# Minibinder variants against a bacterial nucleotidyl transferase domain

A tryptophan stands out from a helix of the target, a bacterial polymerase nucleotidyl transferase domain-containing protein. A phenylalanine lies one turn away, charged side chains flank the pair, and a strand runs alongside.

Target sequence: MSEQDRRILDQFTALVRERFQDARIWAFGSRARGNATWESDFDICIVLGQVDQETDRWIRDIAWEVGFENERVITTVVFDFDQFENGPMSESTLVANVLQEGVAS

Starting minibinder, 74 residues: RDSLVIFVDGAMKHGVSEADAWEIGEKVYRPYERAIERALREGDLEGWLKVMRKLIRDFHEALRAAIRELAENQ

Predicted starting complex, target first:
């Protein structure tokens, strides 16, 4: 993962953690593996203690602004801790990739 | 739908009128609407991410074009 992408990830994380200090955040996909191009997607997984529609929108609004400022397409997936560990997606390829290859912020 | 609202709010922050922001946003969003609904209905998170990446990219392009047009008309 490039230093520039790490700085962008850390910028995003700092903004999320102003409200959710215990948020667990990973970059995953090609940027996490270090084989991204400048046009590659920036995929971020966020795990929180409690998630509702307002929280999800708030996180996506941060991703929009940070992505637009940095010329990156940032996508987010948000789980609460139970959904991440025990929910229908807990055994998904996506969650496996986050845990195996994710770059923690 | 939340992605559309986020786009509209962002576009208005850059000086695009509310009416234009909704018009542009809906045009960009419309081709993706069924794919998003299908991915949500089927619980296909990977498919949803693929569509969202394309949608966000198109939103960025549309906003940059709108900002450029505003600058040229001043």
């Amino acid at each position: 993962m490039s230093e520039q992408d790490r700085r962008i990830l850390d910028q995003f994380t700092a903004l999320v953690r102003e409200r959710f200090q215990d948020a667990r955040i990973w970059a995953f996909g090609s940027r996490a593996r270090g084989n991204a191009t400048w046009e590659s997607d920036f995929d971020i997984c966020i795990v929180l203690g409690q998630v509702d529609q307002e929280t999800d929108r708030w996180i996506r609004d941060i991703a929009w602004e940070v992505g637009f400022e940095n010329e990156r397409v940032i996508t987010t997936v948000v789980f609460d801790f139970d959904q991440f560990e025990n929910g229908p997606m807990s055994e998904s390829t996506l969650v496996a990739n986050v845990l195996q290859e994710g770059v923690a912020s | 739908r939340d992605s559309l609202v986020i786009f509209v709010d962002g576009a208005m922050k850059h000086g695009v009128s509310e009416a234009d922001a909704w018009e542009i946003g809906e045009k960009v969003y419309r081709p993706y609407e069924r794919a998003i609904e299908r991915a949500l209905r089927e619980g296909d998170l990977e498919g949803w991410l693929k569509v969202m990446r394309k949608l966000i990219r198109d939103f960025h392009e549309a906003l940059r074009a709108a900002i450029r047009e505003l600058a040229e008309n001043q």

All structures, and every verdict on how a swap affected binding, came from computation rather than measurement.

The starting binder used helices 1 and 3. Its Ile6, Phe7, Ile56, Phe59 and His60 surrounded target Trp64, while its His14, Leu63, Arg64 and Ile67 gathered around target Phe68. Each mutant was compared with the parent, meaning the best design up to that point.

## 1. I6Y

With I6Y, in binder helix 1, predicted binding was reduced, and the swap was dropped. Ile6 had rested against target Arg60, Asp61 and Trp64. The mutant could not be placed reliably on the target, so its contacts were unknown. The larger tyrosine ring may have been too bulky for the space between the helices.

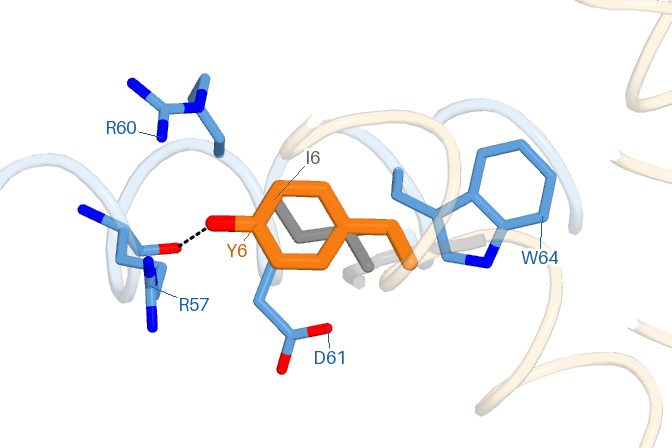
The I6Y swap, with the old side chain in gray, the new one in orange, and target Arg57, Arg60, Asp61 and Trp64 in blue. Dashes in these pictures mark polar contacts in a single prediction; the text goes by what most predictions agree on, which may be fewer bonds.

## 2. I56T

The helix 3 swap I56T left predicted binding essentially unchanged and was not kept. Isoleucine had touched target Trp64 and Val73, whereas the smaller, more polar threonine reached only Val73. Binder His60 gained a hydrogen bond to the Trp64 backbone, and target Glu65 traded its salt bridge with binder Lys13 for a hydrogen bond with binder His14. These shifts may have balanced out.

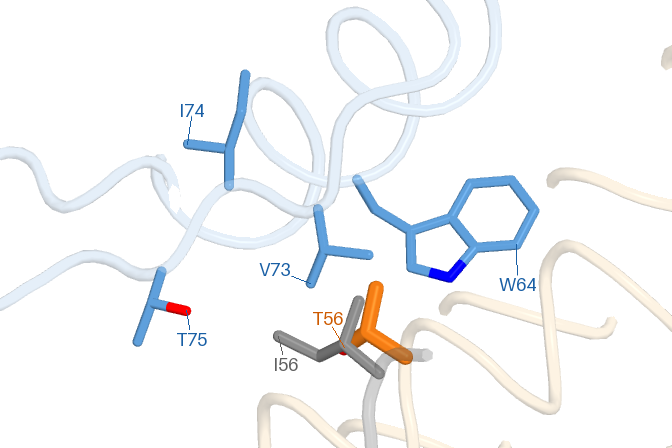
I56T beside target Trp64, Val73, Ile74 and Thr75.

## 3. H14R

The H14R mutant, altered in helix 1, was predicted to bind more tightly and became the parent. Histidine had lain against target Phe68. Arginine kept that contact and formed salt bridges with target Glu65 and Glu69. Elsewhere, binder Ser3 gained a hydrogen bond to target Arg60, and binder His60 met target Val73. The long, flexible side chain probably suited this patch better than histidine, although the swap did not separate the effect of charge from that of fit.

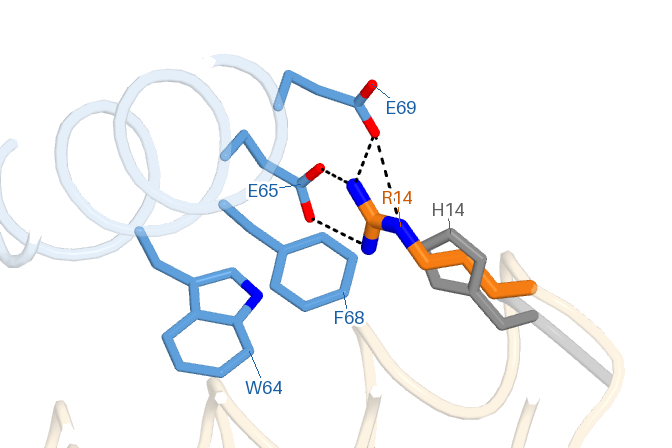
H14R with target Trp64, Glu65, Phe68 and Glu69.

## 4. R57N

After R57N in binder helix 3, predicted affinity held steady, so the H14R parent stayed. Arginine had formed a salt bridge with target Asp41, hydrogen-bonded to the backbone of target Glu39 and leaned on target Val73. The shorter asparagine retained only the Val73 contact. The polar links to the loop apparently added little, or were offset as binder His60 and Leu63 made new contacts with target Trp64.

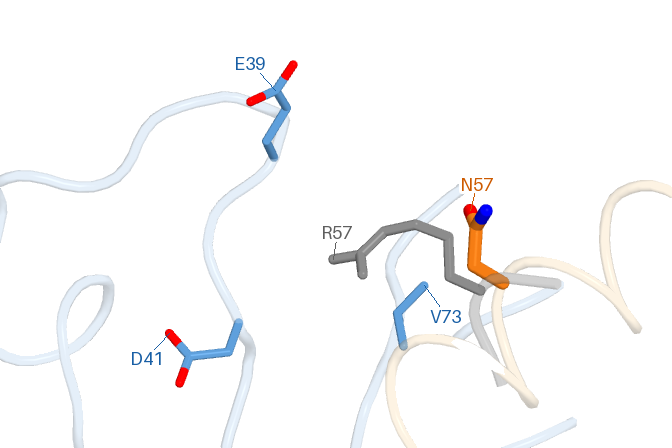
Binder swap R57N near target Glu39, Asp41 and Val73.

## 5. H60Y

H60Y, in helix 3, was computed to be neutral and was set aside. Histidine had contacted target Trp64, Phe68 and Val73. Tyrosine kept these, reached target Gly67 and hydrogen-bonded to the backbone at Trp64 and Phe68. Binder Leu63 also came against Trp64, but binder Phe7 and Ile56 lost touch with it. The larger ring seemed to gain its contacts partly at its neighbors' expense.

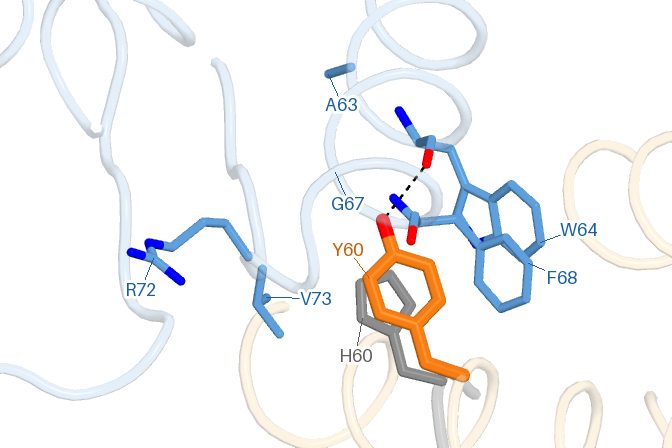
H60Y among target Trp64, Gly67, Phe68 and Val73.

## 6. R57H

The R57H mutant was about as likely to bind as the parent, by the model, and arginine was retained. Histidine gave up the links to target Glu39 and Asp41 and only grazed target Val73. As with asparagine, binder His60 and Leu63 gained contacts with target Trp64. Together, these mutants suggested that binder position 57 did not need a salt bridge.

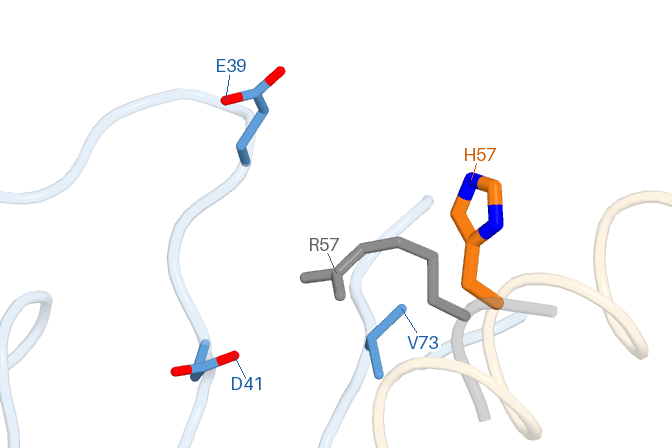
Binder swap R57H with target Glu39, Asp41 and Val73.

## 7. L40E

With L40E, in helix 2, predicted affinity increased, making H14R/L40E the parent. Neither leucine nor glutamate had a lasting contact with the target. Farther away, target Arg60 gained a contact with binder Trp48 and lost its hydrogen bond to binder Ser3. The contacts did not clearly explain the gain. Replacing a hydrophobic side chain with an acidic one may have acted through the binder's own fold or overall charge.

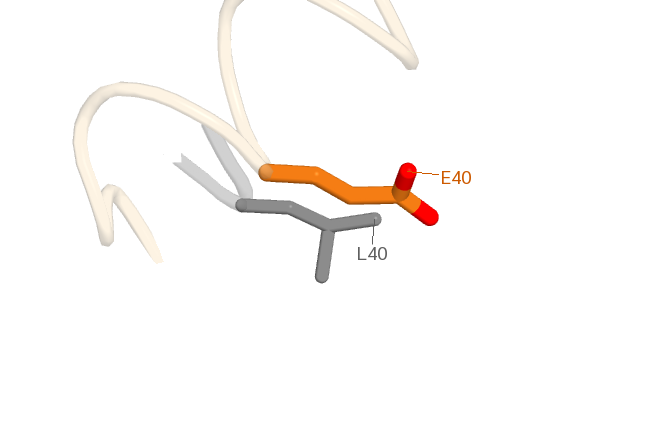
L40E on the binder, with no target residue near enough to be drawn.

## 8. I67L

I67L, late in helix 3, made no appreciable difference to predicted binding and was not carried forward. Leucine lay against target Phe68 as isoleucine had, so the ring appeared to accept either shape. A salt bridge between binder Asp2 and target Arg60 disappeared without evident cost.

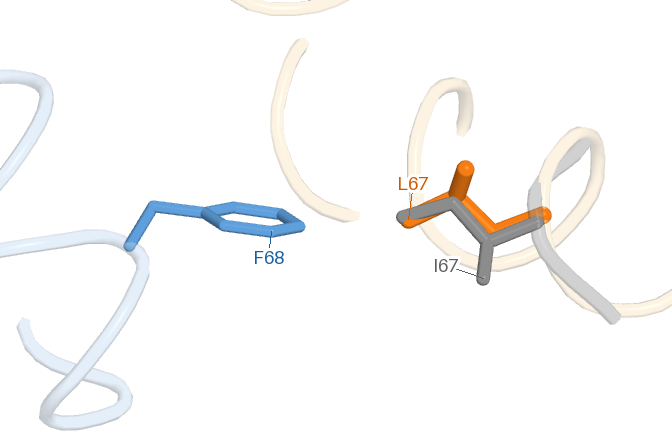
I67L next to target Phe68.

## 9. S3E

For S3E, near the start of helix 1, predicted binding was unchanged, and serine stayed. In this parent Ser3 only brushed target Arg60. Glutamate formed a salt bridge with that arginine, while binder Trp48 lost contact with it. One way of engaging Arg60 may simply have replaced another, and exposed salt bridges often yield little because water competes for the charges.

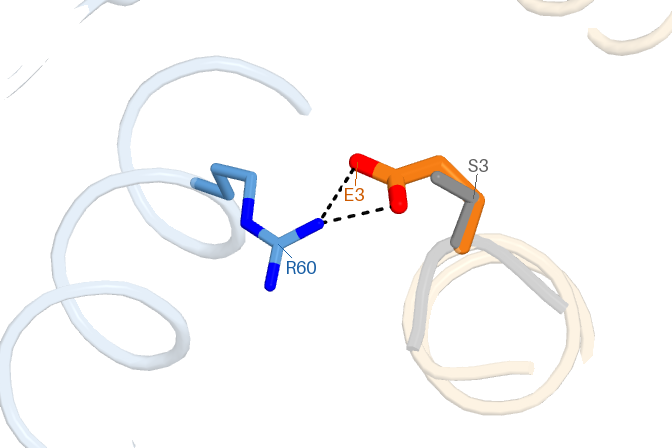
S3E alongside target Arg60.

## 10. F59I

The helix 3 mutant F59I was predicted to bind far more weakly and was discarded. Isoleucine still touched target Trp64, as phenylalanine had. However, binder Phe7 and Ile56 both lost contact with that tryptophan, and binder Trp48 parted from target Arg60, although binder His60 reached target Gly67. A short side chain that branches next to the backbone may have disturbed the whole cluster around Trp64.

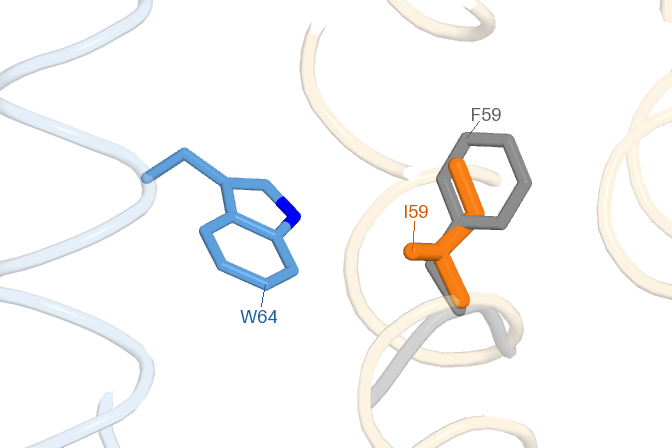
F59I beside target Trp64.

## 11. F59Q

At the same position, F59Q was computed to be favorable, and the parent became H14R/L40E/F59Q. Glutamine preserved phenylalanine's contact with target Trp64 and added a hydrogen bond to it. Binder His60 left target Val73, touched target Gly67 and hydrogen-bonded to the Trp64 backbone.

Unlike isoleucine, glutamine is slender near the backbone and ends in an amide. It plausibly gave the tryptophan a polar partner while leaving binder Phe7 and Ile56 in place.

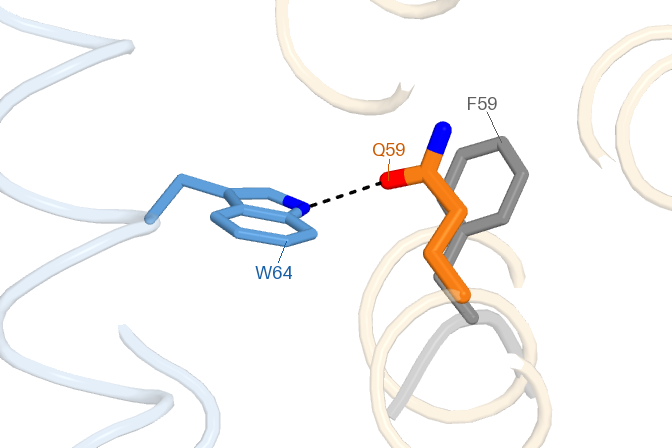
F59Q beside target Trp64.

## 12. I67V

The I67V swap left predicted affinity about where it was, and the parent was retained. Valine, a carbon shorter than isoleucine, no longer held a consistent contact with target Phe68. Taken with I67L, this suggested that binder position 67 contributed little, perhaps because other binder residues already covered the ring.

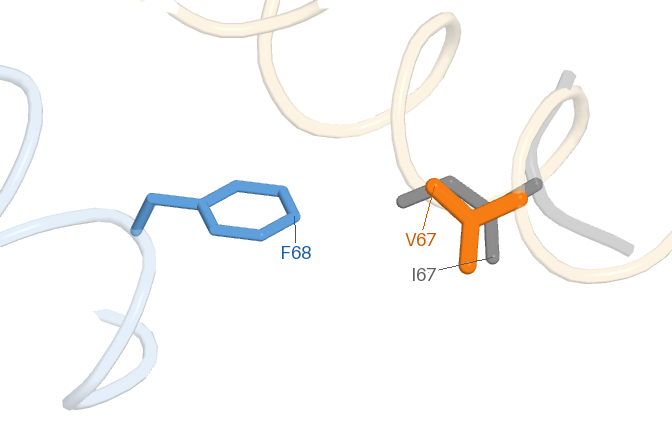
I67V with target Phe68.

## 13. G47Q

G47Q, early in helix 3, had no clear effect on predicted binding and was not adopted. Neither residue engaged the target in a sustained way, and the other contacts stayed as they were. Glutamine generally favors a helix more than glycine does, but no such benefit showed here.

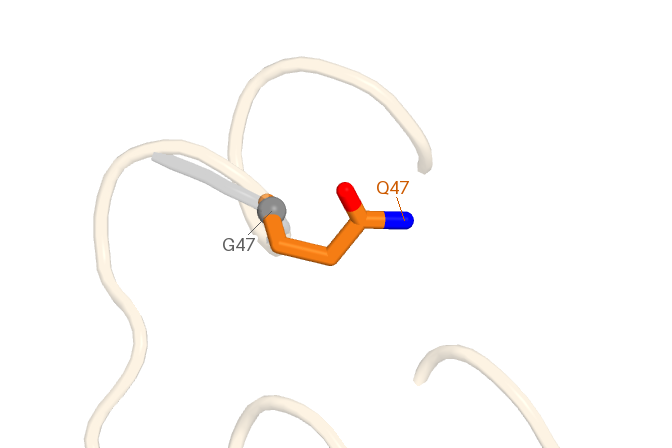
G47Q on the binder, with no target residue within drawing distance.

## 14. L49I

The L49I mutant was predicted to bind about as tightly as the parent, which kept its leucine. Both isomers reached from helix 3 to target Val77 on the strand, though the mutant lost a contact between binder Arg53 and target Thr75. Hydrophobic side chains of this size seemed to serve equally well, wherever they branched.

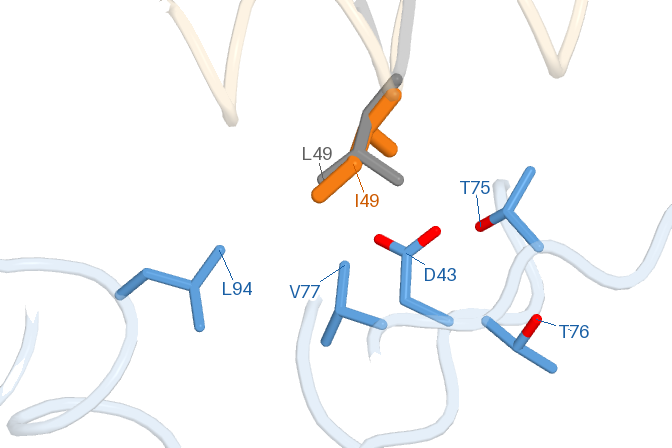
L49I facing target Asp43, Thr75, Thr76, Val77 and Leu94.

## 15. K13T

In helix 1, K13T was computed to be neither favorable nor unfavorable, so lysine remained. Lys13 had formed a salt bridge with target Glu65 in the starting design, but in this parent it only skimmed that residue. Threonine made no persistent target contact. There was probably little left to lose, with binder Arg14 now paired to Glu65.

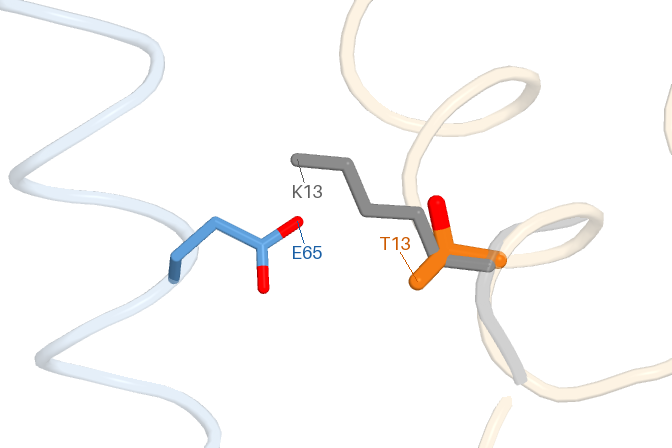
K13T near target Glu65.

## 16. R14Y

With R14Y, predicted binding was unchanged, and the swap was not kept. Tyrosine maintained the contact with target Phe68 but lacked arginine's salt bridges to target Glu65 and Glu69. Along the strand, binder Arg53 shifted from target Thr75 to Val73, and binder Leu49 picked up Thr75. The salt bridges thus looked dispensable in this parent, possibly because an aromatic contact with Phe68 served as well.

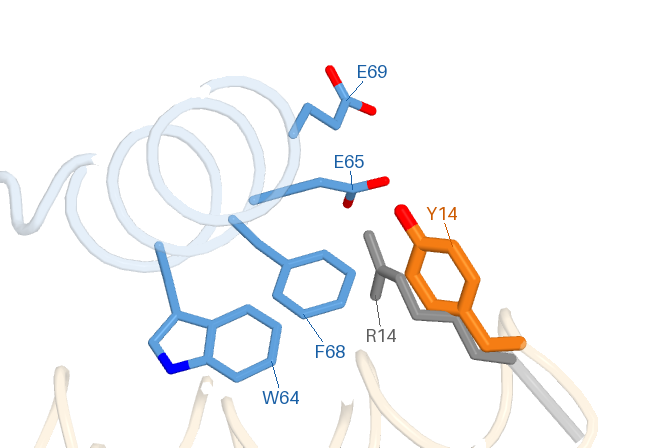
R14Y among target Trp64, Glu65, Phe68 and Glu69.

## 17. K13A

K13A neither increased nor decreased predicted affinity appreciably, and the parent stood. Alanine gave up lysine's glancing contact with target Glu65, and binder Arg53 lost touch with target Thr75. As with threonine, the result implied that the interface did not depend on the side chain at binder position 13.

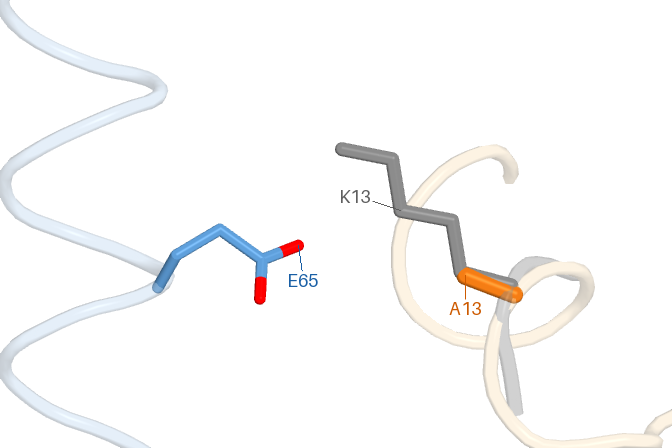
K13A near target Glu65.

## 18. R14I

The R14I mutant was, by the model, about as likely to bind as the parent, and arginine stayed. Isoleucine lost the salt bridges to target Glu65 and Glu69 but still sat against target Phe68, with no changes elsewhere. Since tyrosine and isoleucine both matched arginine, charge alone was unlikely to explain the earlier gain. All three may fit against Phe68 better than histidine, although histidine was not retested in this parent.

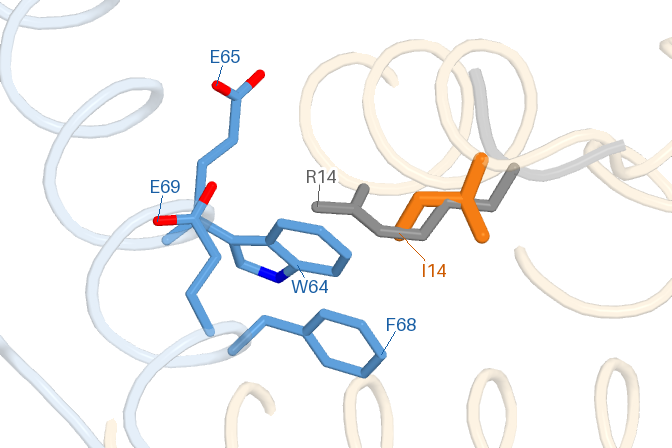
R14I with target Trp64, Glu65, Phe68 and Glu69.

## The final design and what the target favors

The best design of the series was H14R/L40E/F59Q. Its predicted binding was greatly improved over the start, and its interface was modelled with confidence.

Final sequence: RDSLVIFVDGAMKRGVSEADAWEIGEKVYRPYERAIERAEREGDLEGWLKVMRKLIRDQHEALRAAIRELAENQ

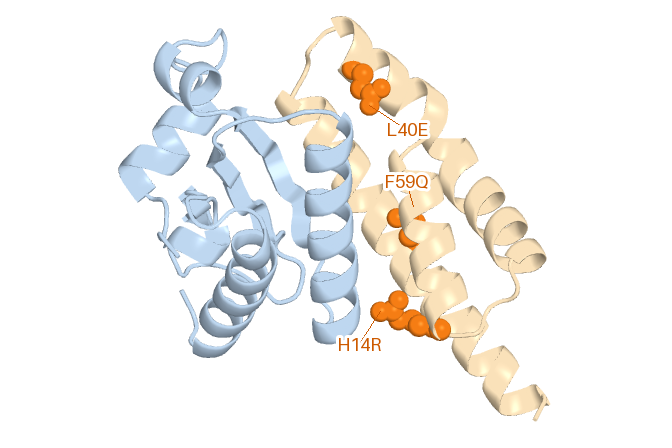
The final complex, with the target in pale blue, the binder in pale orange and the side chains that differ from the start as orange spheres.

The predictions favored a binder that enclosed target Trp64, here with Ile6, Phe7, Ile56, Gln59, His60 and Leu63. Among the residues tried, binder position 59 did best with glutamine, which both touched and hydrogen-bonded to the tryptophan. Position 6 preferred a compact aliphatic side chain to tyrosine, while position 56 tolerated threonine and position 60 tolerated tyrosine.

Around target Phe68 the predictions allowed more freedom. Binder position 14 accepted arginine, tyrosine or isoleucine, with arginine favored over histidine, and position 67 accepted isoleucine, leucine or valine. Binder Arg64 also lay against Phe68 and hydrogen-bonded to its backbone. On the strand side, binder Leu45 and Leu49 covered target Val77, and binder Arg53 paired with target Asp41 and Asp43. Position 49 took isoleucine equally well, but positions 45, 53 and 64 were never varied, so their roles rested on modelled contacts alone.

Away from the interface, the predictions favored glutamate over leucine at binder position 40, and they showed no preference for charged residues at positions 3, 13 or 57. The changes they argued against both lay beside target Trp64: a bulky ring such as tyrosine at binder position 6 and, most strongly, the β-branched isoleucine at position 59.